# Shaping a minibinder against an LprI domain protein

The target is a lysozyme inhibitor LprI N-terminal domain-containing protein from Cognatiyoonia koreensis, and the sequence shown may be just one domain of it.

Target sequence: MCSMRILLFVFLTAANPCFADLSSPEAQLRTFANCAGRLTAQLEFEWLMLDGNSAATQEQRQQIVDILNSMIPDGRGREVLAWRTDARAAQRGLLERAQFASDNTDAAWAKKAAARYLASCTAFLLS

The binding site is mostly helical. The target's F45, L48, M49, L95 and F100 form a hydrophobic patch, accompanied by charged residues such as E44, D86, R88, R92 and E96, and by a loop carrying L50 and D51.

The binder has 65 residues and starts as: MSEPRTRAYYRKMTAEEILREMAEFAAELAEIVKKRKGERSRAEKKRGFALYNAILDAGDVLGLM

Computed backbone of the complex, before any changes:
């Protein structure tokens, strides 16, 4: 993701794509917490809004949650829960805009963003 | 809902107020979900999603009290 913290070097950083940062234990923890939250929002959306079953999403969510739980350091459970809750809310906002925004360009953008976040999360689960 | 029902909204309320609103929203949501998904109007889908999300946000805040 091209999150705009990347302003330190005008010539060298102007063309850099944004990546999910998995280079450190802290970054891994944040990434898996974010994914747990976003997959939870997707599962809830499917239960409420879409026909069919949610077995694949439920399995993906559970696998991500299991990985996350294995890496949470002692004393950081509440912080990780807050990250999951924030990510769940953010994904719900994208799904709401994708489904219900009156501006078609915004809805299309939100749909793509929601899908990209989920695809990046499920990529960890190639099996 | 006149004001967005976010976690920030619910943090300003007492536990009793949160619980009463959750009960009202759950009852309204139950009426919407009586219909099969294909039978719900666009407005009902939008309202149902908003109600569900509000209940979840309210519950998150309540769990921190």
């Amino acid at each position: 993701m091209c999150s705009m913290r990347i302003l330190l070097f005008v010539f060298l950083t102007a063309a850099n794509p944004c990546f999910a940062d998995l280079s450190s234990p802290e970054a891994q923890l944040r990434t898996f917490a974010n994914c747990a939250g976003r997959l939870t929002a997707q599962l809830e959306f499917e239960w409420l809004m879409l026909d069919g079953n949610s077995a694949a999403t439920q399995e993906q969510r559970q696998q991500i949650v299991d990985i996350l739980n294995s890496m949470i350091p002692d004393g950081r459970g509440r912080e990780v829960l807050a990250w999951r809750t924030d990510a769940r809310a953010a994904q719900r906002g994208l799904l709401e805009r994708a489904q219900f925004a009156s501006d078609n360009t915004d809805a299309a953008w939100a749909k793509k963003a929601a899908a990209r976040y989920l695809a990046s999360c499920t990529a960890f689960l190639l099996s | 809902m006149s004001e967005p029902r976010t976690r920030a909204y619910y943090r300003k309320m007492t536990a009793e107020e949160i619980l009463r609103e959750m009960a009202e929203f759950a009852a309204e949501l139950a009426e919407i979900v009586k219909k099969r998904k294909g039978e719900r109007s666009r407005a009902e889908k939008k309202r149902g999603f908003a109600l569900y999300n509000a209940i979840l946000d309210a519950g998150d805040v309540l769990g921190l009290m």

Its third helix lies across the site, with further contacts from its first helix and a loop. Each variant mutates the working design, meaning the best one so far, and only improvements are carried forward. All structures and binding effects here come from computation, and none from experiment.

## The third helix and the hydrophobic patch

The binder's R42 rests against target F100 and hydrogen-bonds to the backbone of target Q99. Is the R42H variant a weaker or stronger partner?

Result: Neither, by prediction. Histidine keeps the F100 contact and gives up the hydrogen bond, which suggests that the bond adds little. R42 stays.

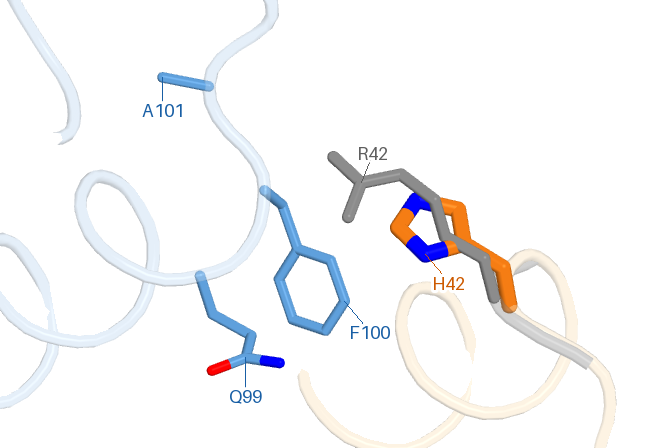
R42H beside target Q99, F100 and A101, with the old side chain gray, the new one orange and target residues blue. Each close-up shows one of several predicted models, with close polar atoms joined by dashes; the description keeps to bonds found in a majority of the models.

The binder's F49 nestles among target F45, L48, M49, L95, E96 and F100. Does F49Y help, hurt or make no difference?

Result: It helps predicted binding greatly and enters the working design. Tyrosine keeps the same neighbours except L48. Its hydroxyl may suit the polar edge of the patch near E96 while the ring covers the hydrophobic part, but no new hydrogen bond appears to explain the gain.

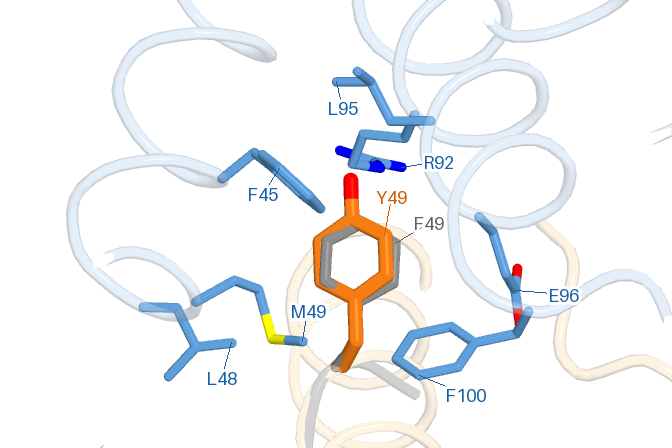
F49Y among target F45, L48, M49, R92, L95, E96 and F100.

The binder's K46 lies against target F100. Would K46E strengthen the grip?

Result: No, the modelled grip is far weaker. Glutamate finds no lasting contact, and the binder sits differently. Lysine's long hydrocarbon stem and positive tip plausibly suit an aromatic ring better than a carboxylate does, especially with the acidic target E96 in the area.

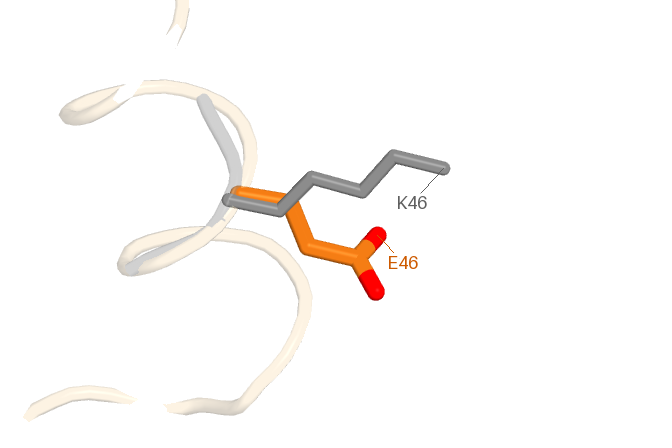
K46E with the old binder overlaid on the new pose, and no target residue near enough to draw.

The binder's Y49 sits in the hydrophobic patch, while its neighbour A50 only grazes target E96. Does Y49I+A50I make a weaker or stronger partner?

Result: A far weaker one is predicted, and the binder can no longer be placed reliably on the target. Isoleucine may be a poor substitute for a flat ring, or it may crowd position 50. The two effects cannot be separated here.

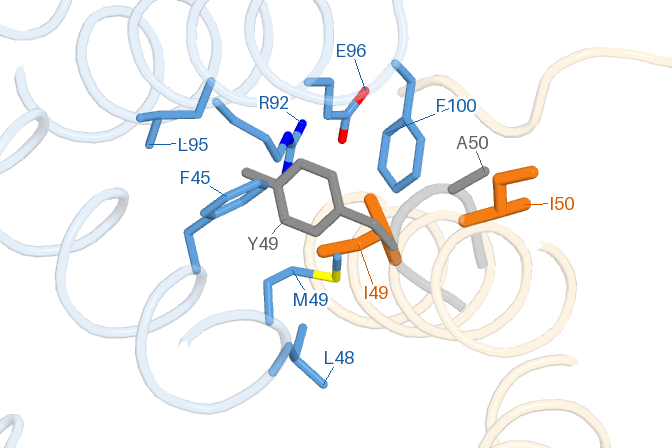
Y49I+A50I with target F45, L48, M49, R92, L95, E96 and F100.

## The loop and the flanks of the patch

In the binder's second helix, V33 just brushes target L48. Is V33I helpful, harmful or neutral?

Result: Neutral in the prediction, so V33 stays. Isoleucine also makes only glancing contact with L48. Elsewhere, binder Y49, Y52 and D60 gain contacts with target L48, W47 and R88 respectively, while binder N53 loses a hydrogen bond to target R92 and binder L56 leaves R88. Contacts can evidently shuffle with little net effect.

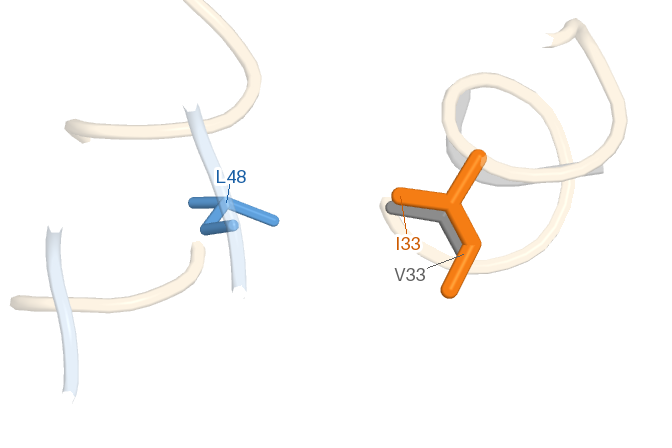
V33I next to target L48.

The binder's loop residue K37 touches target L50 and D51 and hydrogen-bonds to the target backbone at W47 and L50. Binder L56 leans on target R88 and R92. Would K37P+L56V tighten the hold?

Result: Yes, predicted binding improves, and both mutations join the working design. Proline lies against target M49, L50 and D51, while valine scarcely reaches the two arginines. Binder R36 gains a salt bridge to D51, and binder N53 loses its hydrogen bond to R92. Proline may stiffen the loop in a useful shape, though neither mutation can be credited alone.

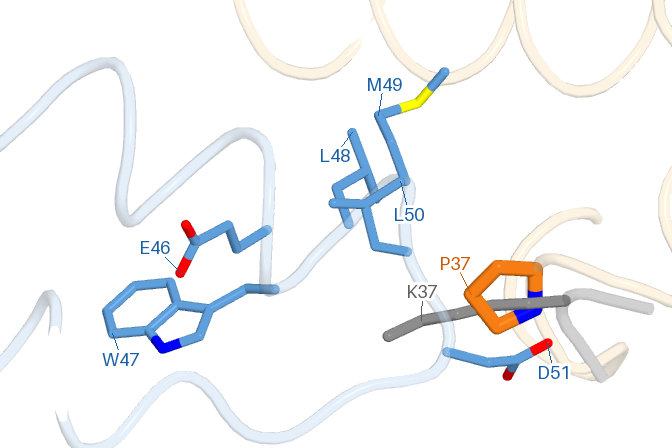
K37P beside the target stretch from E46 to D51.

The binder's G38 hydrogen-bonds through its backbone to target D51. Binder Y52 touches target E44 and L48 and hydrogen-bonds to E44. Is G38L+Y52H a weaker or stronger partner?

Result: Apparently neither, as computed, so the pair is set aside. Leucine rests against D51 and histidine still meets E44 and L48, but both hydrogen bonds go. These bonds may be worth little, or the mutations may offset each other.

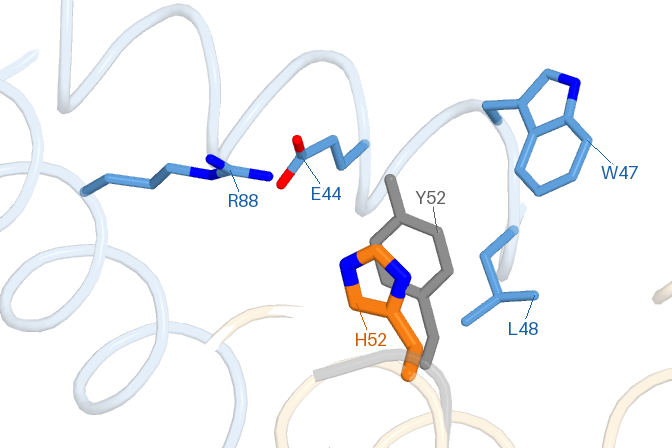
Y52H with target E44, W47, L48 and R88.

The binder's R40 hydrogen-bonds to the backbone of target L48, and binder N53 touches target R92. How does R40V+N53Q rate: helpful, harmful or neutral?

Result: Harmful, with a large predicted loss. Glutamine still touches R92, but valine has no stable partner. The salt bridge from binder R36 to target D51 disappears, as do the contacts of binder P37 with target M49 and L50. This suggests that R40 anchors the loop, although N53Q may share the blame.

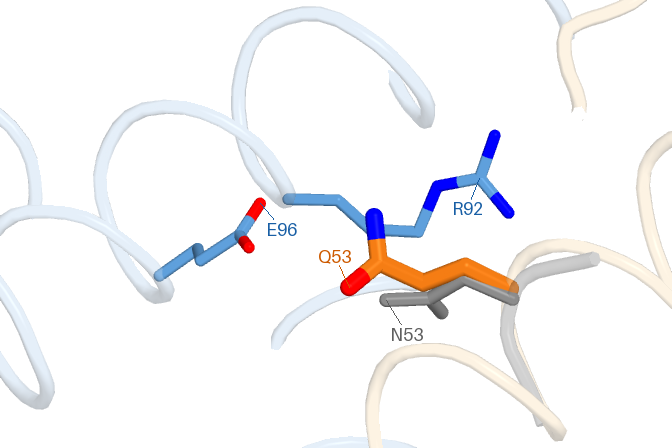
N53Q near target R92 and E96.

## Around target F100

Binder K46 and Y49 both touch target F100, and Y49 also meets target F45, L48, M49 and E96. Would K46S+Y49F improve the grip?

Result: No, it is expected to weaken sharply. Both new residues keep their predecessors' partners, and binder Y52 even gains target W47, so the contacts do not explain the drop. Losing the hydroxyl is a plausible cause given the earlier F49Y gain, and shortening lysine could contribute.

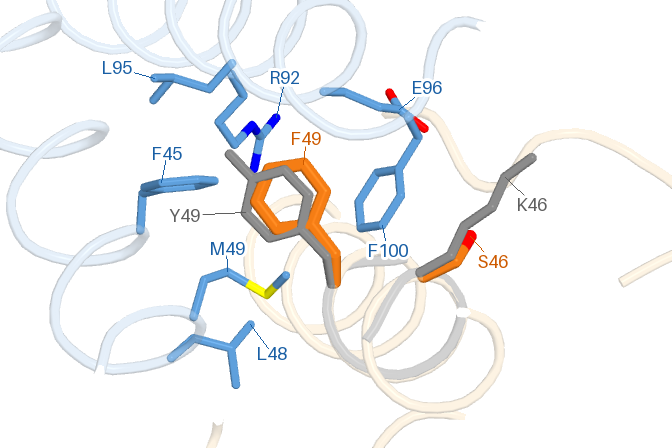
K46S+Y49F with target F45, L48, M49, E96 and F100 among the residues drawn.

In the working design, binder R42 touches target F100 and hydrogen-bonds to the target backbone at Q99 and F100. Is R42F a weaker or stronger partner?

Result: Predicted binding is about the same, and R42 stays. Phenylalanine lies against F100 without either hydrogen bond. As with histidine, a ring seems to offer no net advantage.

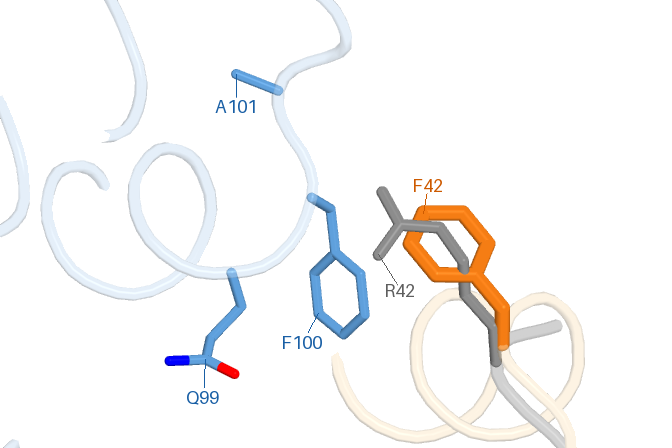
R42F beside target Q99, F100 and A101.

The ring of binder Y49 spans target F45, L48, M49, E96 and F100. Does Y49R help, hurt or change nothing?

Result: It hurts modelled binding badly. The binder shifts position, and arginine makes a salt bridge with E96 and a hydrogen bond to the F100 backbone. It touches both residues but leaves F45, L48 and M49. The polar links probably cannot repay the lost hydrophobic contact.

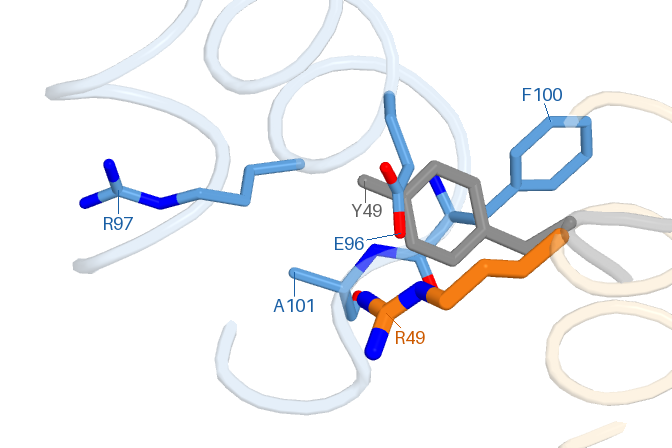
Y49R with target E96, R97, F100 and A101, the old binder overlaid on the new pose.

Binder R42 reaches target F100 and the backbone of Q99 and F100. Would R42I strengthen the hold?

Result: No, computed binding stays roughly where it was, and arginine is retained. Isoleucine makes neither hydrogen bond and only skims F100. Since such different side chains fare alike, position 42 probably contributes little.

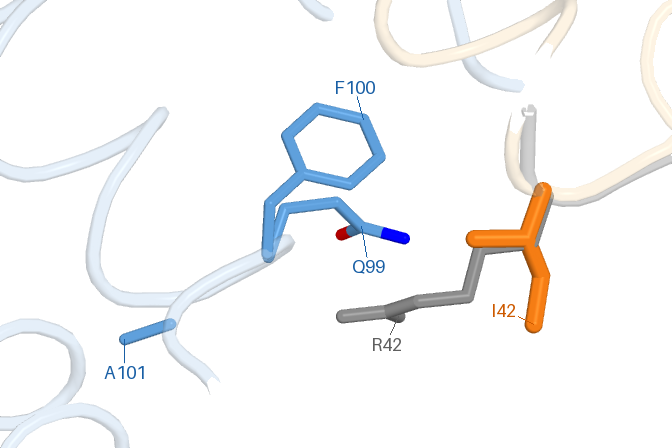
R42I beside target Q99, F100 and A101.

## Along the third helix, between target R92 and F100

Binder V33 lightly contacts target L48, and binder D57 forms a salt bridge with target R92. Is V33K+D57Y a weaker or stronger partner?

Result: Weaker, the prediction says. Lysine settles against L48 and tyrosine against target A89, but the salt bridge is gone and binder R7 loses contact with target T85. Giving up a polar link to R92 may be the cost, as may placing a charge beside the hydrophobic L48.

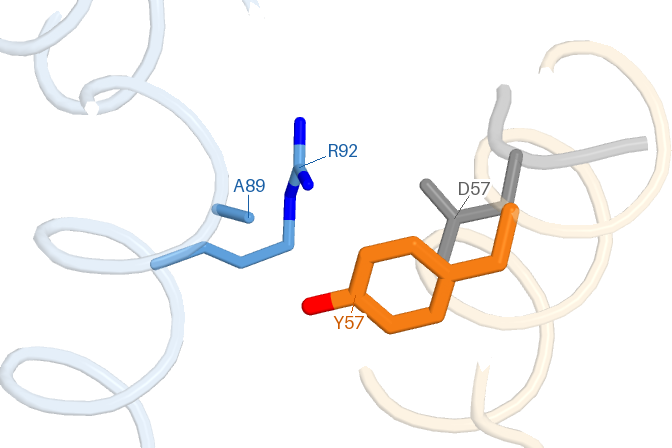
D57Y near target A89 and R92.

Binder K46 flanks target F100, while binder Y49 covers the hydrophobic patch and touches target E96. Is K46V+Y49F helpful, harmful or neutral?

Result: Very harmful to predicted binding. Valine still meets F100, phenylalanine touches target F45, M49, R92, E96 and F100, and binder Y52 gains target W47. Again the contacts offer little explanation. Both variants that restore phenylalanine fare poorly, which fits a preference for tyrosine, but both also remove K46.

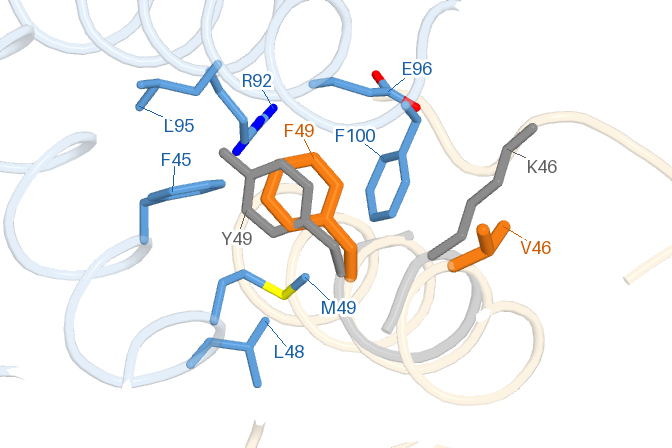
K46V+Y49F with target F45, M49, R92, E96 and F100 among the residues drawn.

Binder Y49 contacts the target's acidic E96 as well as its hydrophobic F45, L48, M49 and F100. Would Y49K strengthen the grip?

Result: No, the expected grip is much weaker. The binder adopts another pose, in which lysine forms a salt bridge with E96 and touches F100 but misses the rest of the patch. As with arginine, a charge pair seems a poor trade for an aromatic ring.

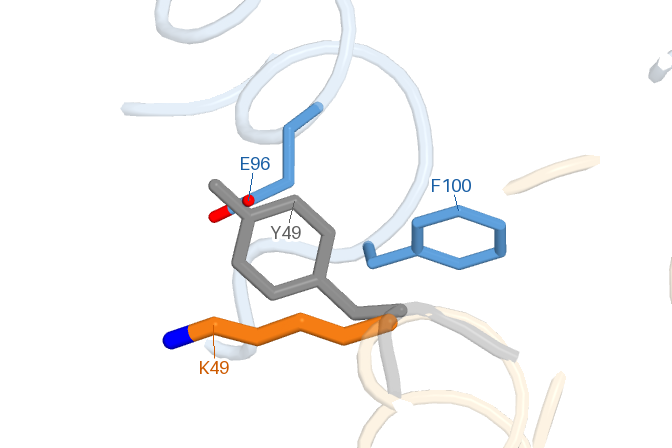
Y49K with target E96 and F100, the old binder overlaid on the new pose.

Binder D57 pairs its negative charge with target R92. Is the D57N variant a weaker or stronger partner?

Result: Stronger, by prediction, and it becomes the working design. Asparagine replaces the salt bridge with a hydrogen bond to R92, and binder N53 regains its own hydrogen bond to that arginine. A neutral amide is easier to strip of water than a carboxylate, which may let it hold R92 at lower cost.

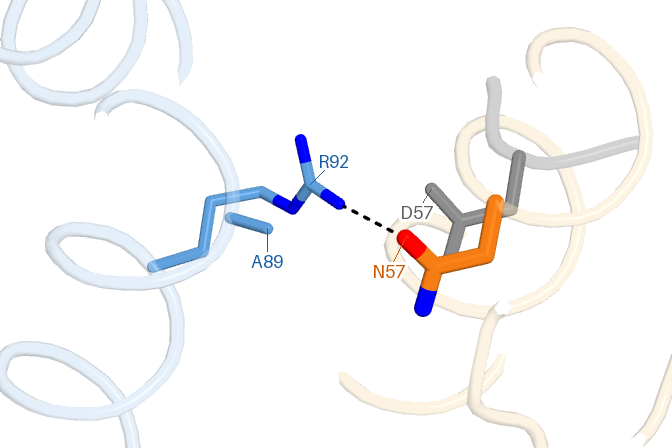
D57N near target A89 and R92.

## The whole interface

The best design overall carries K37P+F49Y+L56V+D57N. It is predicted to bind far better than the starting design, and its interface is modelled with confidence.

Final sequence: MSEPRTRAYYRKMTAEEILREMAEFAAELAEIVKKRPGERSRAEKKRGYALYNAIVNAGDVLGLM

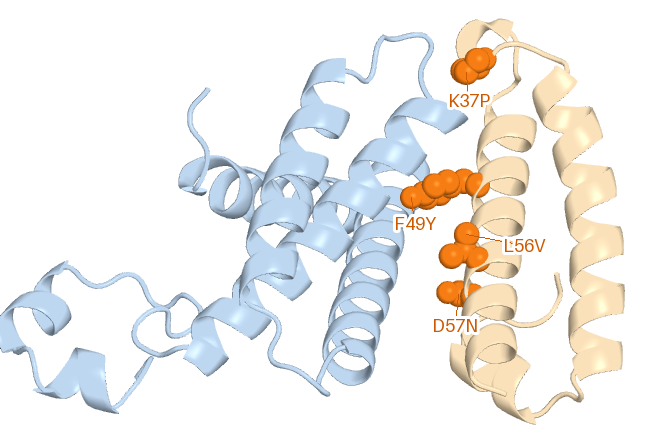
The final complex, with the target pale blue, the binder pale orange and the side chains that differ from the start as orange spheres.

## What this target wants from a binder

Above all, the predictions favor tyrosine at binder position 49, set against target F45, M49, L95, E96 and F100. Phenylalanine does much less well despite similar contacts. Nearby, they favor keeping lysine at position 46 against target F100.

At target R92, they favor a small, neutral hydrogen-bonding side chain at binder position 57, with N57 and N53 both engaging the arginine. Along target L48 to D51, the preferred binder loop has R36, P37 and R40. The evidence there is less direct, since P37 arrives together with V56, R40 is replaced only alongside N53, and R36 is never mutated.

Binder position 42 tolerates varied side chains, and V33I and G38L+Y52H make little computed difference. The predictions argue against glutamate at 46, against arginine or lysine at 49, and against the pairs Y49I+A50I, R40V+N53Q and V33K+D57Y. On this surface, they favor covering the hydrophobic patch with a tyrosine ring over reaching for a salt bridge at its edge.